Biochemist: The target is a DnaD domain-containing protein from Bacillales, and the binder is a small 81-residue protein.
Target sequence: MTKDKKGRKKVHRKVIHGTTPVERFQEIHGMTVEEWNEQQFKAKTGMTPEEWYTKQVKSTTPLDFIKEHYDTVTEDDIKLVKDLQLLGLKDGVINVLLDYVEIFSRIGMVHPLVREMGKNWHKENILTVEKAMVFVREEHKKYKESSEK
Starting binder: SPSSEREARQIRALLEFLLELVRRGEVDPEVKNFIKYARRAVDQFAEKVPPEEAEELKRLIKEVEAEFERRARRERRRRRR

Co-folded model of the target and the binder:
Amino acid sequence: MTKDKKGRKKVHRKVIHGTTPVERFQEIHGMTVEEWNEQQFKAKTGMTPEEWYTKQVKSTTPLDFIKEHYDTVTEDDIKLVKDLQLLGLKDGVINVLLDYVEIFSRIGMVHPLVREMGKNWHKENILTVEKAMVFVREEHKKYKESSEK
Amino acid sequence: SPSSEREARQIRALLEFLLELVRRGEVDPEVKNFIKYARRAVDQFAEKVPPEEAEELKRLIKEVEAEFERRARRERRRRRR
């Protein structure tokens, strides 16, 4: 019996001390929620999320990468990957590019967009997984800063 | 060709997504870059698809670009800099 007529067993959703739950977490633990999550991931897996992602994209062929996301590989996918490889992009870089376009667009790997961005990545010497991840991270920072203001 | 038509459908879906994104006020530099590459993709396919479809893609990218500029102008006024 958790209910009484004084309303003493009410649902409590109020902010205590005028701080948010996130701010309270930071005060108690001396780190952000993101930092804590990264520590937990590293304790469980032996590596940071970024290290894990880098390993995955470097060790997976682009066609296997596509198959893992879509369960199928089309003739158009094969041609796209071949075109990007002939352009000069390594497999790991292609995987980051595919992932970036898919995540942003939410409608999948838009092949014509992937081709145009791939041309730009080659032109700008974004030719390693590490550089590609920095590029994507910097683009997301610009987006996050804009939309929050 | 069938491949070109599939890619044109992908571009159309992208343009519709970008238009919706911009209409919600998402006018940051990353969105602007995607619009730029979408424009290049449309320009590349204008010669590869039927003229009616090329005109529709050109109309859509023009609308996305126009809406971006309208929304970006609104956002600059709100920031008061």
């Amino acid at each position: 019996m958790t209910k009484d007529k004084k309303g003493r067993k009410k649902v409590h959703r109020k902010v205590i001390h005028g701080t948010t739950p996130v701010e309270r977490f930071q005060e108690i633990h001396g780190m952000t929620v993101e930092e804590w999550n990264e520590q937990q991931f590293k304790a469980k897996t032996g590596m940071t999320p970024e290290e894990w992602y880098t390993k995955q994209v470097k060790s997976t062929t682009p066609l296997d990468f596509i198959k893992e996301h879509y369960d199928t590989v089309t003739e158009d996918d094969i041609k796209l990957v071949k075109d990007l490889q002939l352009l000069g992009l390594k497999d790991g870089v292609i995987n980051v590019l595919l992932d970036y376009v898919e995540i942003f667009s939410r409608i999948g790997m838009v092949h014509p967009l992937v081709r145009e961005m791939g041309k730009n990545w080659h032109k700008e010497n974004i030719l390693t997984v590490e550089k590609a991840m920095v590029f994507v991270r910097e683009e997301h920072k610009k987006y996050k800063e804009s939309s929050e203001k | 060709s069938p491949s070109s038509e599939r890619e044109a459908r992908q571009i159309r879906a992208l343009l519709e997504f970008l238009l919706e994104l911009v209409r919600r006020g998402e006018v940051d530099p990353e969105v602007k870059n995607f619009i730029k590459y979408a424009r290049r993709a449309v320009d590349q396919f204008a010669e590869k698809v039927p003229p009616e479809e090329a005109e529709e893609l050109k109309r859509l990218i023009k609308e996305v670009e126009a809406e971006f500029e309208r929304r970006a102008r609104r956002e600059r006024r709100r920031r008061r800099r």
What do the verdicts rest on?

Structural biologist: On computation alone: both the structures and the calls of stronger or weaker binding come from predicted models, not from measurements.

Biochemist: The first candidate carries two changes, L18→I in helix 1 and A41→F in helix 2. In the reference, the starting binder, L18 packs against the target's F104 and A41 against its P112. Is this candidate predicted to improve on the reference?

Structural biologist: No, it's a large step backward in the predictions. The model no longer settles on one way of docking, so there are no new contacts to read. Isoleucine is close to leucine in size, while phenylalanine adds real bulk beside P112, which may be hard to fit. The changes came together, though, so neither can be blamed alone. The reference stays.

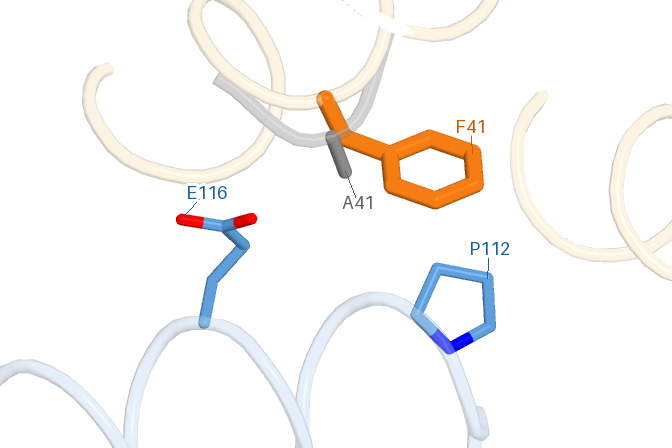
The A41→F change, with the old side chain in gray, the new one in orange and the target's P112 and E116 in blue. In every panel, a dashed line is a polar contact in that particular model; only those that persist from model to model count as bonds in the text.

Biochemist: Next is A38→Y, also in helix 2. The alanine only grazes the target's L113. Tell me if the change is expected to compromise binding.

Structural biologist: Yes, predicted binding is badly compromised, and the reference is unchanged. Again the model finds no dependable placement on the target. Tyrosine is far larger than alanine, so the likely problem is a lack of room where the helix runs close to the target.

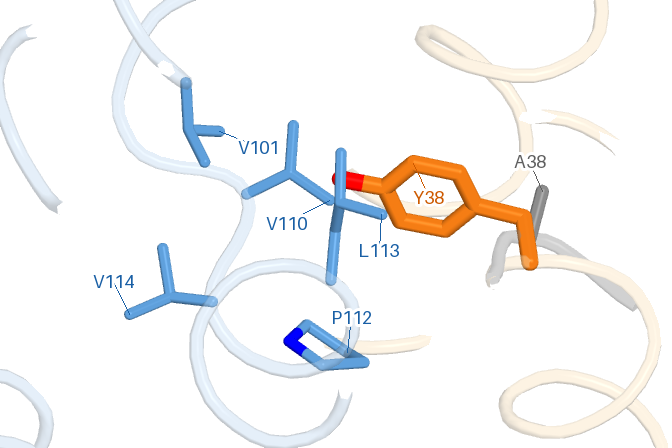
The A38→Y change, laid onto the earlier design's pose, near the target's V101, V110, P112, L113 and V114.

Biochemist: Now S3→Q, near the start of helix 1, together with Y37→P in helix 2. S3 hydrogen-bonds to the target's D76. Y37 packs on E116, M117 and N120 of the target and hydrogen-bonds to N120. Pick a word for the predicted binding: stronger or weaker?

Structural biologist: Weaker, so the reference holds. Q3 now lies against the target's K79 instead of bonding to D76. P37 still touches E116 and M117 but loses N120 altogether, and the binder's E30 lets go of Y100. Proline has neither an aromatic ring nor a hydroxyl, which may be the cost, but this pair alone can't separate the two changes.

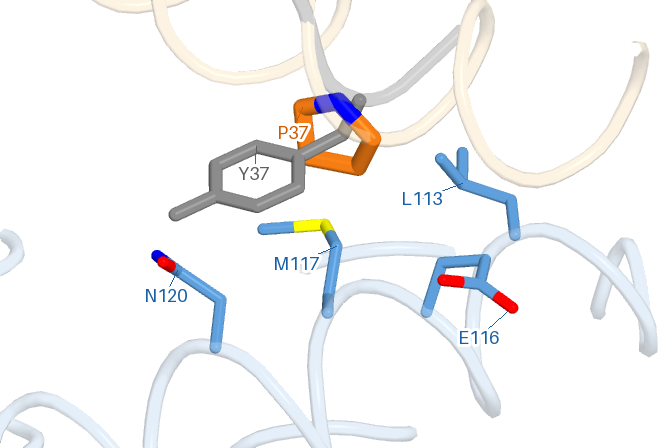
The Y37→P change, with the target's L113, E116, M117 and N120.

Biochemist: The next candidate has L14→V in helix 1 and F34→A in helix 2. L14 packs on the target's V110 and L113; F34 packs on Y100, F104, L113 and M117. What is the expected outcome for binding?

Structural biologist: Probably much diminished binding, and the reference stays. No trustworthy docked model emerges, so there are no contacts to compare. Both changes trim greasy side chains that face a largely hydrophobic patch, and the lost contact area is a likely reason. Their shares can't be told apart.

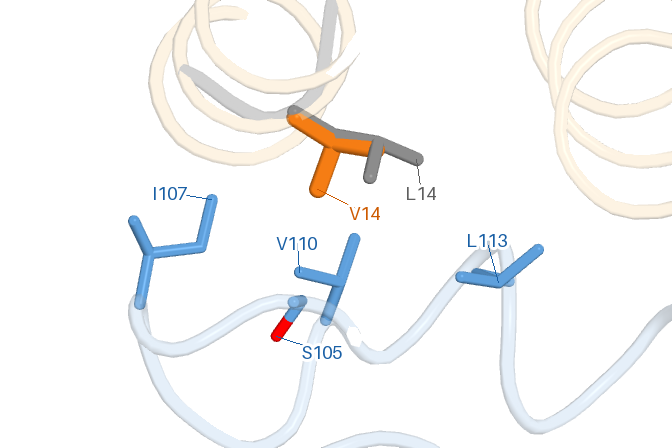
The L14→V change, laid onto the earlier design's pose, near the target's S105, I107, V110 and L113.

Biochemist: Here is S3→Q by itself. The serine hydrogen-bonds to the target's D76. Is the candidate predicted to be better than the reference?

Structural biologist: Yes, an improvement, and it becomes the reference. Q3 packs on the target's K79, giving up the D76 bond. Two other hydrogen bonds disappear as well, from the binder's Q10 to the backbone of M109 and from E30 to H140. Glutamine's longer side chain may help it reach K79, but the contacts don't really explain the gain. The result also points to Y37→P as the harmful half of the earlier pair.

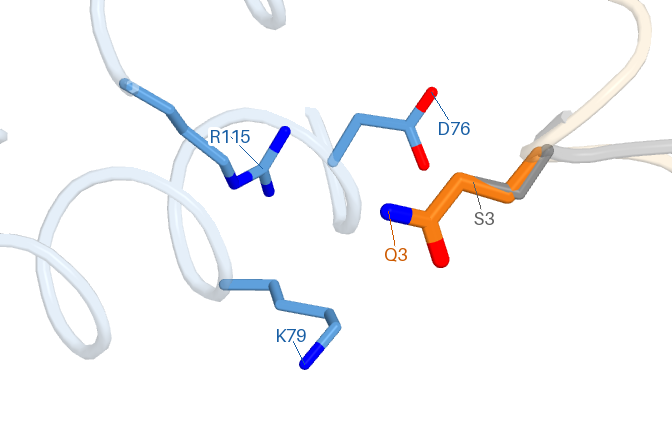
The S3→Q change, with the target's D76, K79 and R115.

Biochemist: On that new reference, D28→N in the loop after helix 1 comes with P29→E at the start of helix 2. D28 packs on the target's Y143, and P29 on its K142. Tell me if this pair is expected to compromise binding.

Structural biologist: It doesn't; it strengthens predicted binding, and the reference now carries both changes. N28 stays against Y143 and E29 against K142, while the binder's E30 gains a hydrogen bond to H140. V31 loses F104, and R79 loses its bond to the backbone of S146. A negative glutamate beside a positive lysine is a plausible benefit, though the pair was not split.

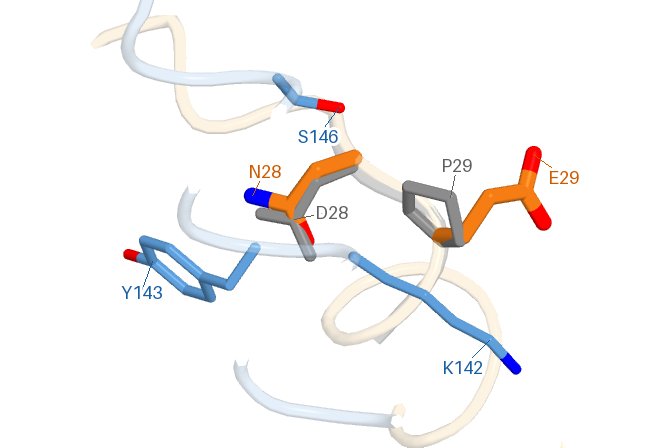
The D28→N and P29→E changes, with the target's K142, Y143 and S146.

Biochemist: Now L14→F joins F34→W. L14 packs on V110 and L113 of the target, and F34 on Y100, F104, L113 and M117. Stronger or weaker, by prediction?

Structural biologist: Stronger, and this candidate becomes the reference. F14 reaches F104, S105 and L113. W34 keeps all of F34's contacts, adds V101 and hydrogen-bonds to Y100. Larger aromatic surfaces suit this greasy patch, and tryptophan can also hydrogen-bond, but the credit belongs to the pair.

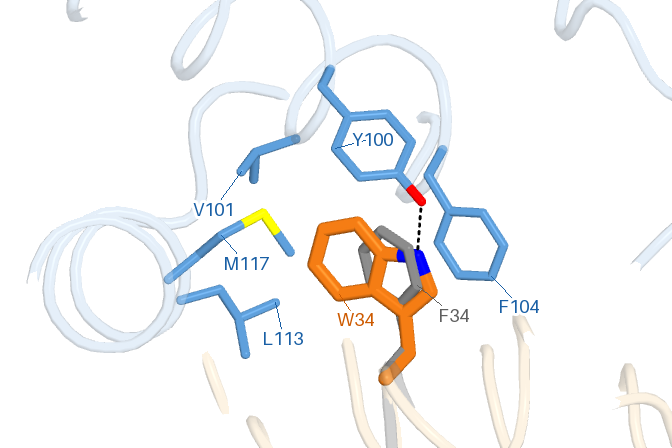
The F34→W change, with the target's Y100, V101, F104, L113 and M117.

Biochemist: Next, F17→E in helix 1 with Y37→R in helix 2. F17 packs on the target's F104, S105 and R106. Y37 packs on E116, M117 and N120 and hydrogen-bonds to N120. What is the expected outcome?

Structural biologist: Probably much diminished binding; the reference stays. On paper the charges look good, since E17 forms a salt bridge with R106 and R37 one with E139. But F17's packing is gone, and so is Y37's hold on N120. The new charge pairs apparently don't repay the lost aromatic contacts, and the two changes remain tangled.

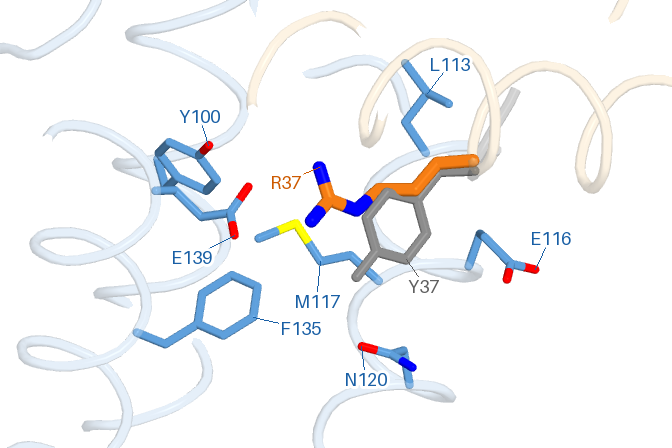
The Y37→R change, with the target's Y100, L113, E116, M117, N120, F135 and E139.

Biochemist: Then L21→R, in helix 1, where the leucine packs on the target's F104. Is it a predicted improvement on the reference?

Structural biologist: No, it's on par, so the reference is kept. R21 still packs on F104, and its side chain hydrogen-bonds to that residue's backbone. It also sits near the target's R106, a like charge, while the binder's E26 gains a salt bridge with R106. The gains and the repulsion may roughly cancel.

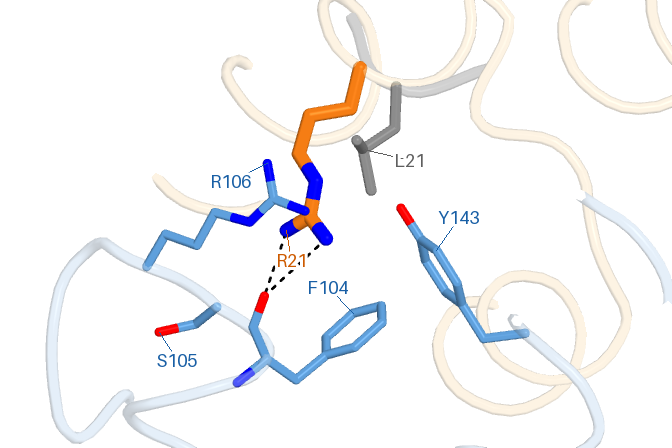
The L21→R change, with the target's F104, S105, R106 and Y143.

Biochemist: The next candidate is N33→Y in helix 2. N33 hydrogen-bonds to the target's E139. Does the change compromise binding, as far as the models can tell?

Structural biologist: Yes, predicted binding is severely compromised, and the reference stands. Y33 has only a marginal touch on E139, and the hydrogen bond is gone. A bulky ring in place of a small polar side chain probably fits poorly here.

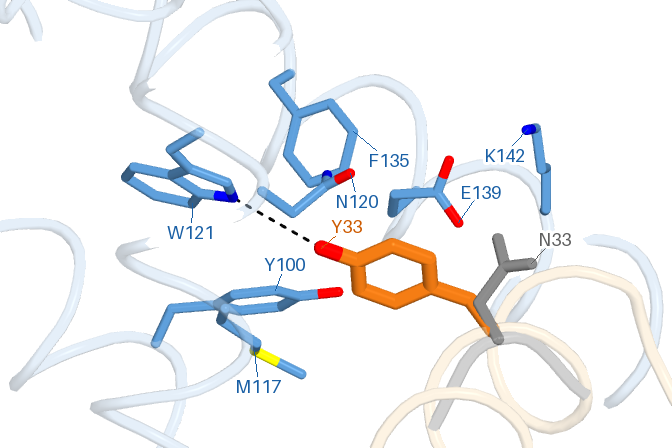
The N33→Y change, with the target's Y100, M117, N120, W121, F135, E139 and K142.

Biochemist: Let's take Y37→R alone. The tyrosine packs on the target's E116, M117 and N120, with a hydrogen bond to N120. Stronger or weaker in the predictions?

Structural biologist: Weaker, by a wide margin, so the reference stays. R37 gains a salt bridge with E139 and still packs on E116 and M117, but N120 is lost. The binder's E7 also drops its salt bridge with R115. Arginine offers charge but no aromatic ring, and here the ring seems to matter more. This change is enough to do the damage without F17→E.

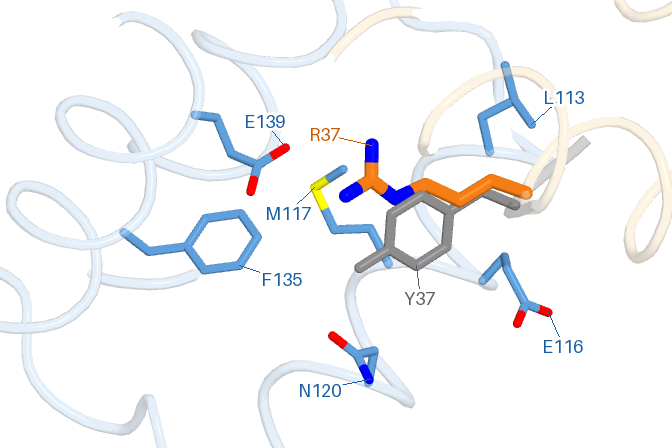
The Y37→R change on its own, with the target's L113, E116, M117, N120, F135 and E139.

Biochemist: F17→E returns, now with E47→P in helix 2. F17 packs on F104, S105 and R106 of the target; E47 has no lasting contact with it. What is the expected effect on binding?

Structural biologist: Probably diminished binding, with no change of reference. E17 packs only on the target's I107 this time, with no salt bridge to R106. P47 still makes no lasting contact. Swapping a greasy ring for a charge probably hurts, but proline can also disturb a helix, so the blame stays open.

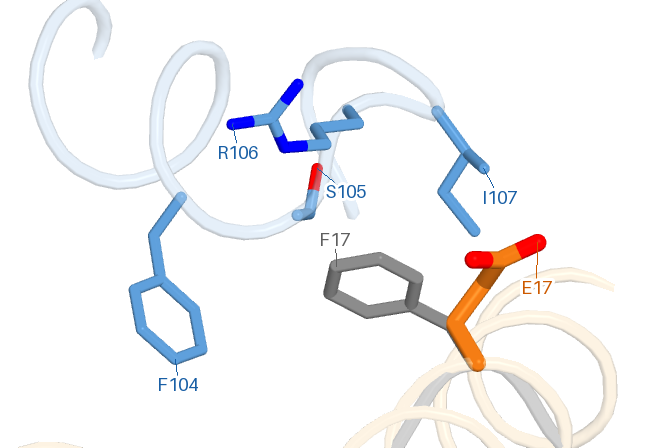
The F17→E change, with the target's F104, S105, R106 and I107.

Biochemist: Now L21→R is combined with Y37→R. L21 packs on F104; Y37 packs on E116, M117 and N120 and hydrogen-bonds to N120. Is this predicted to beat the reference?

Structural biologist: No, it's a large step backward, and the reference remains. R21 keeps F104, but R37 keeps only M117. The binder's E26 also loses its packing on Y143, and A41 and F45 lose theirs on P112. Since L21→R alone came out even and Y37→R alone did great harm, the loss of tyrosine is the likelier cause.

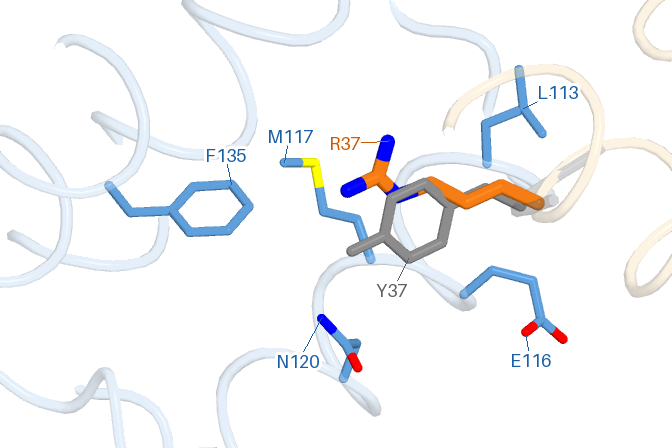
The Y37→R change made alongside L21→R, with the target's L113, E116, M117, N120 and F135.

Biochemist: Next is F45→Y, further along helix 2, where the phenylalanine packs on the target's P112. Would you expect it to compromise binding?

Structural biologist: No, predicted binding is intact, but it is no better, so the reference is kept. Y45 packs on P112 just as before. The two side chains share an aromatic ring, which probably explains the tie.

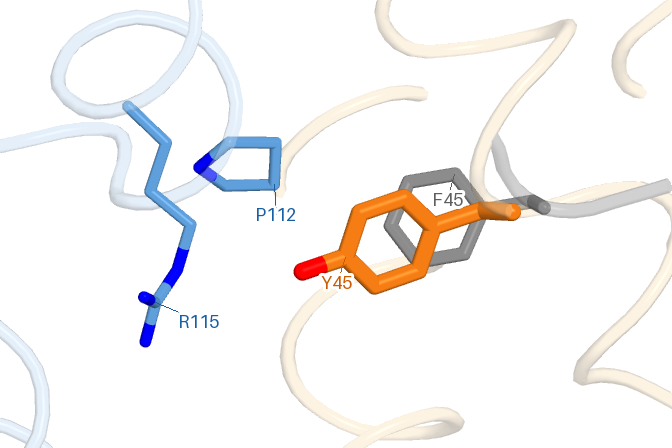
The F45→Y change, with the target's P112 and R115.

Biochemist: And L21→R together with F45→Y? L21 packs on F104, and F45 on P112. Stronger or weaker, by prediction?

Structural biologist: Neither; about equal, and the reference stays. R21 again packs on F104 and bonds to its backbone, close to the like-charged R106, while Y45 holds P112. Each change was neutral alone, and they seem to stay neutral together.

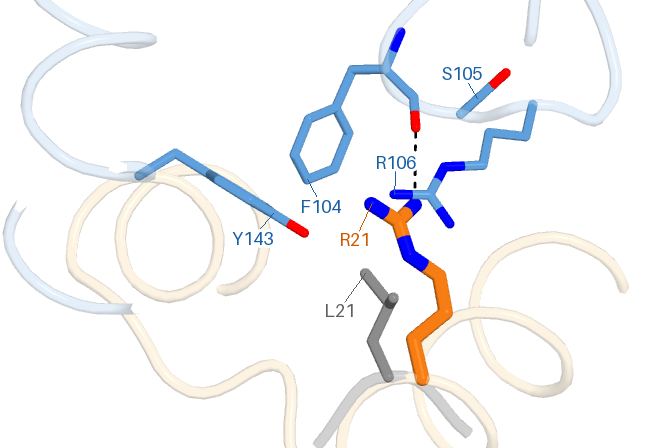
The L21→R change made alongside F45→Y, with the target's F104, S105, R106 and Y143.

Biochemist: Then E26→L, in the loop after helix 1. E26 packs on the target's Y143 and hydrogen-bonds to it. What outcome do the models suggest?

Structural biologist: Probably diminished binding, so the reference holds. L26 hardly meets Y143, and the binder's E30 loses its hydrogen bond to H140. Leucine's side chain can't hydrogen-bond, which is the likely cost.

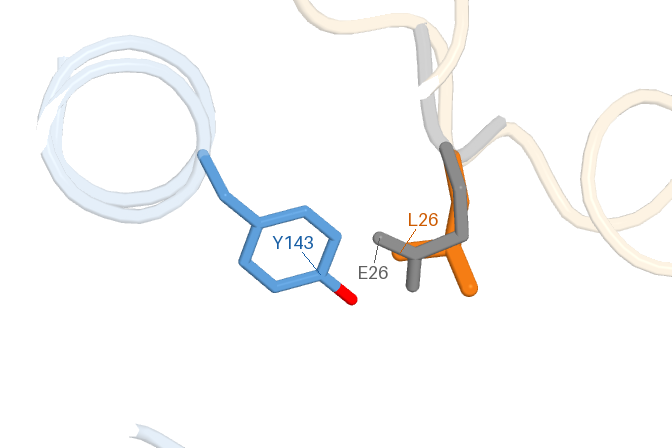
The E26→L change, with the target's Y143.

Biochemist: Now Q10→Y in helix 1 with R79→K in helix 3. Q10 packs on the target's V110 and H111 and hydrogen-bonds to H111's backbone; R79 hydrogen-bonds to the backbone of S146. Is an improvement predicted?

Structural biologist: No, it's a large step backward, and the reference is unchanged. Y10 packs only on V110, and K79 merely brushes K149, another positive charge. Nearby, the binder's R6 loses its salt bridge with D76, and E7 loses its own with R115. The larger ring may disturb that end of helix 1, but the two changes can't be separated.

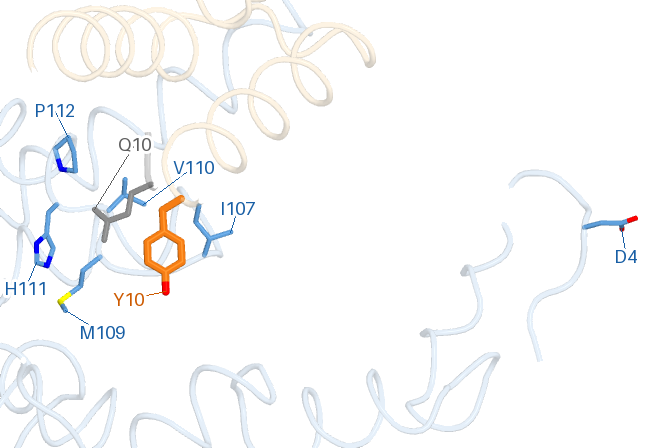
The Q10→Y change, with the target's D4, I107, M109, V110, H111 and P112.

Biochemist: Which design finishes as the overall best?

Structural biologist: The one carrying S3→Q, L14→F, D28→N, P29→E and F34→W. It is predicted to bind much more strongly than the starting binder.
Final binder: SPQSEREARQIRAFLEFLLELVRRGEVNEEVKNWIKYARRAVDQFAEKVPPEEAEELKRLIKEVEAEFERRARRERRRRRR

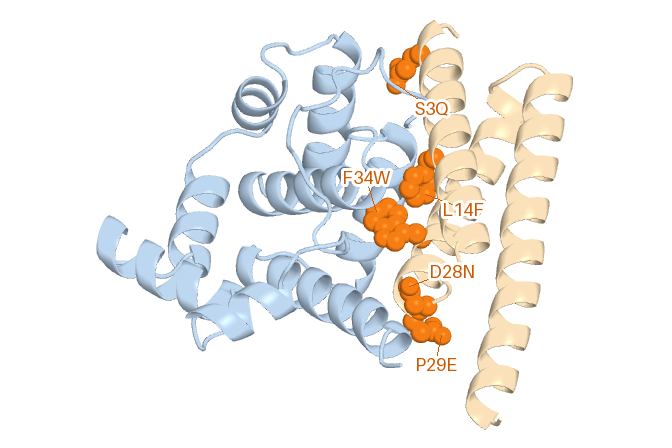
The whole final complex, with the target in pale blue, the binder in pale orange and the side chains that differ from the start as orange spheres.

Biochemist: So what does this target want from a binder?

Structural biologist: The predictions favor a greasy, aromatic center. W34 and F14 cover the target's Y100, F104, L113 and M117; enlarging the pair helped and trimming it hurt, though their shares are unknown. Y37 should stay a tyrosine beside M117 and N120, since arginine alone did great harm and proline probably did harm too.

Around that center, they favor polar side chains that match their neighbors: N33 for E139, E26 for Y143, and glutamine over serine at position 3, for reasons that remain unclear. N28 and E29 help as a pair beside Y143 and K142. Some positions are forgiving: 21 accepts leucine or arginine, and 45 accepts phenylalanine or tyrosine.

What to avoid is bulk at A38 and N33, and the loss of E26's polar group. Bulk at A41, a charge at F17 and changes at Q10 or R79 also look risky, but those were only tried in combination. Above all, a new salt bridge shouldn't be assumed to make up for a lost aromatic contact.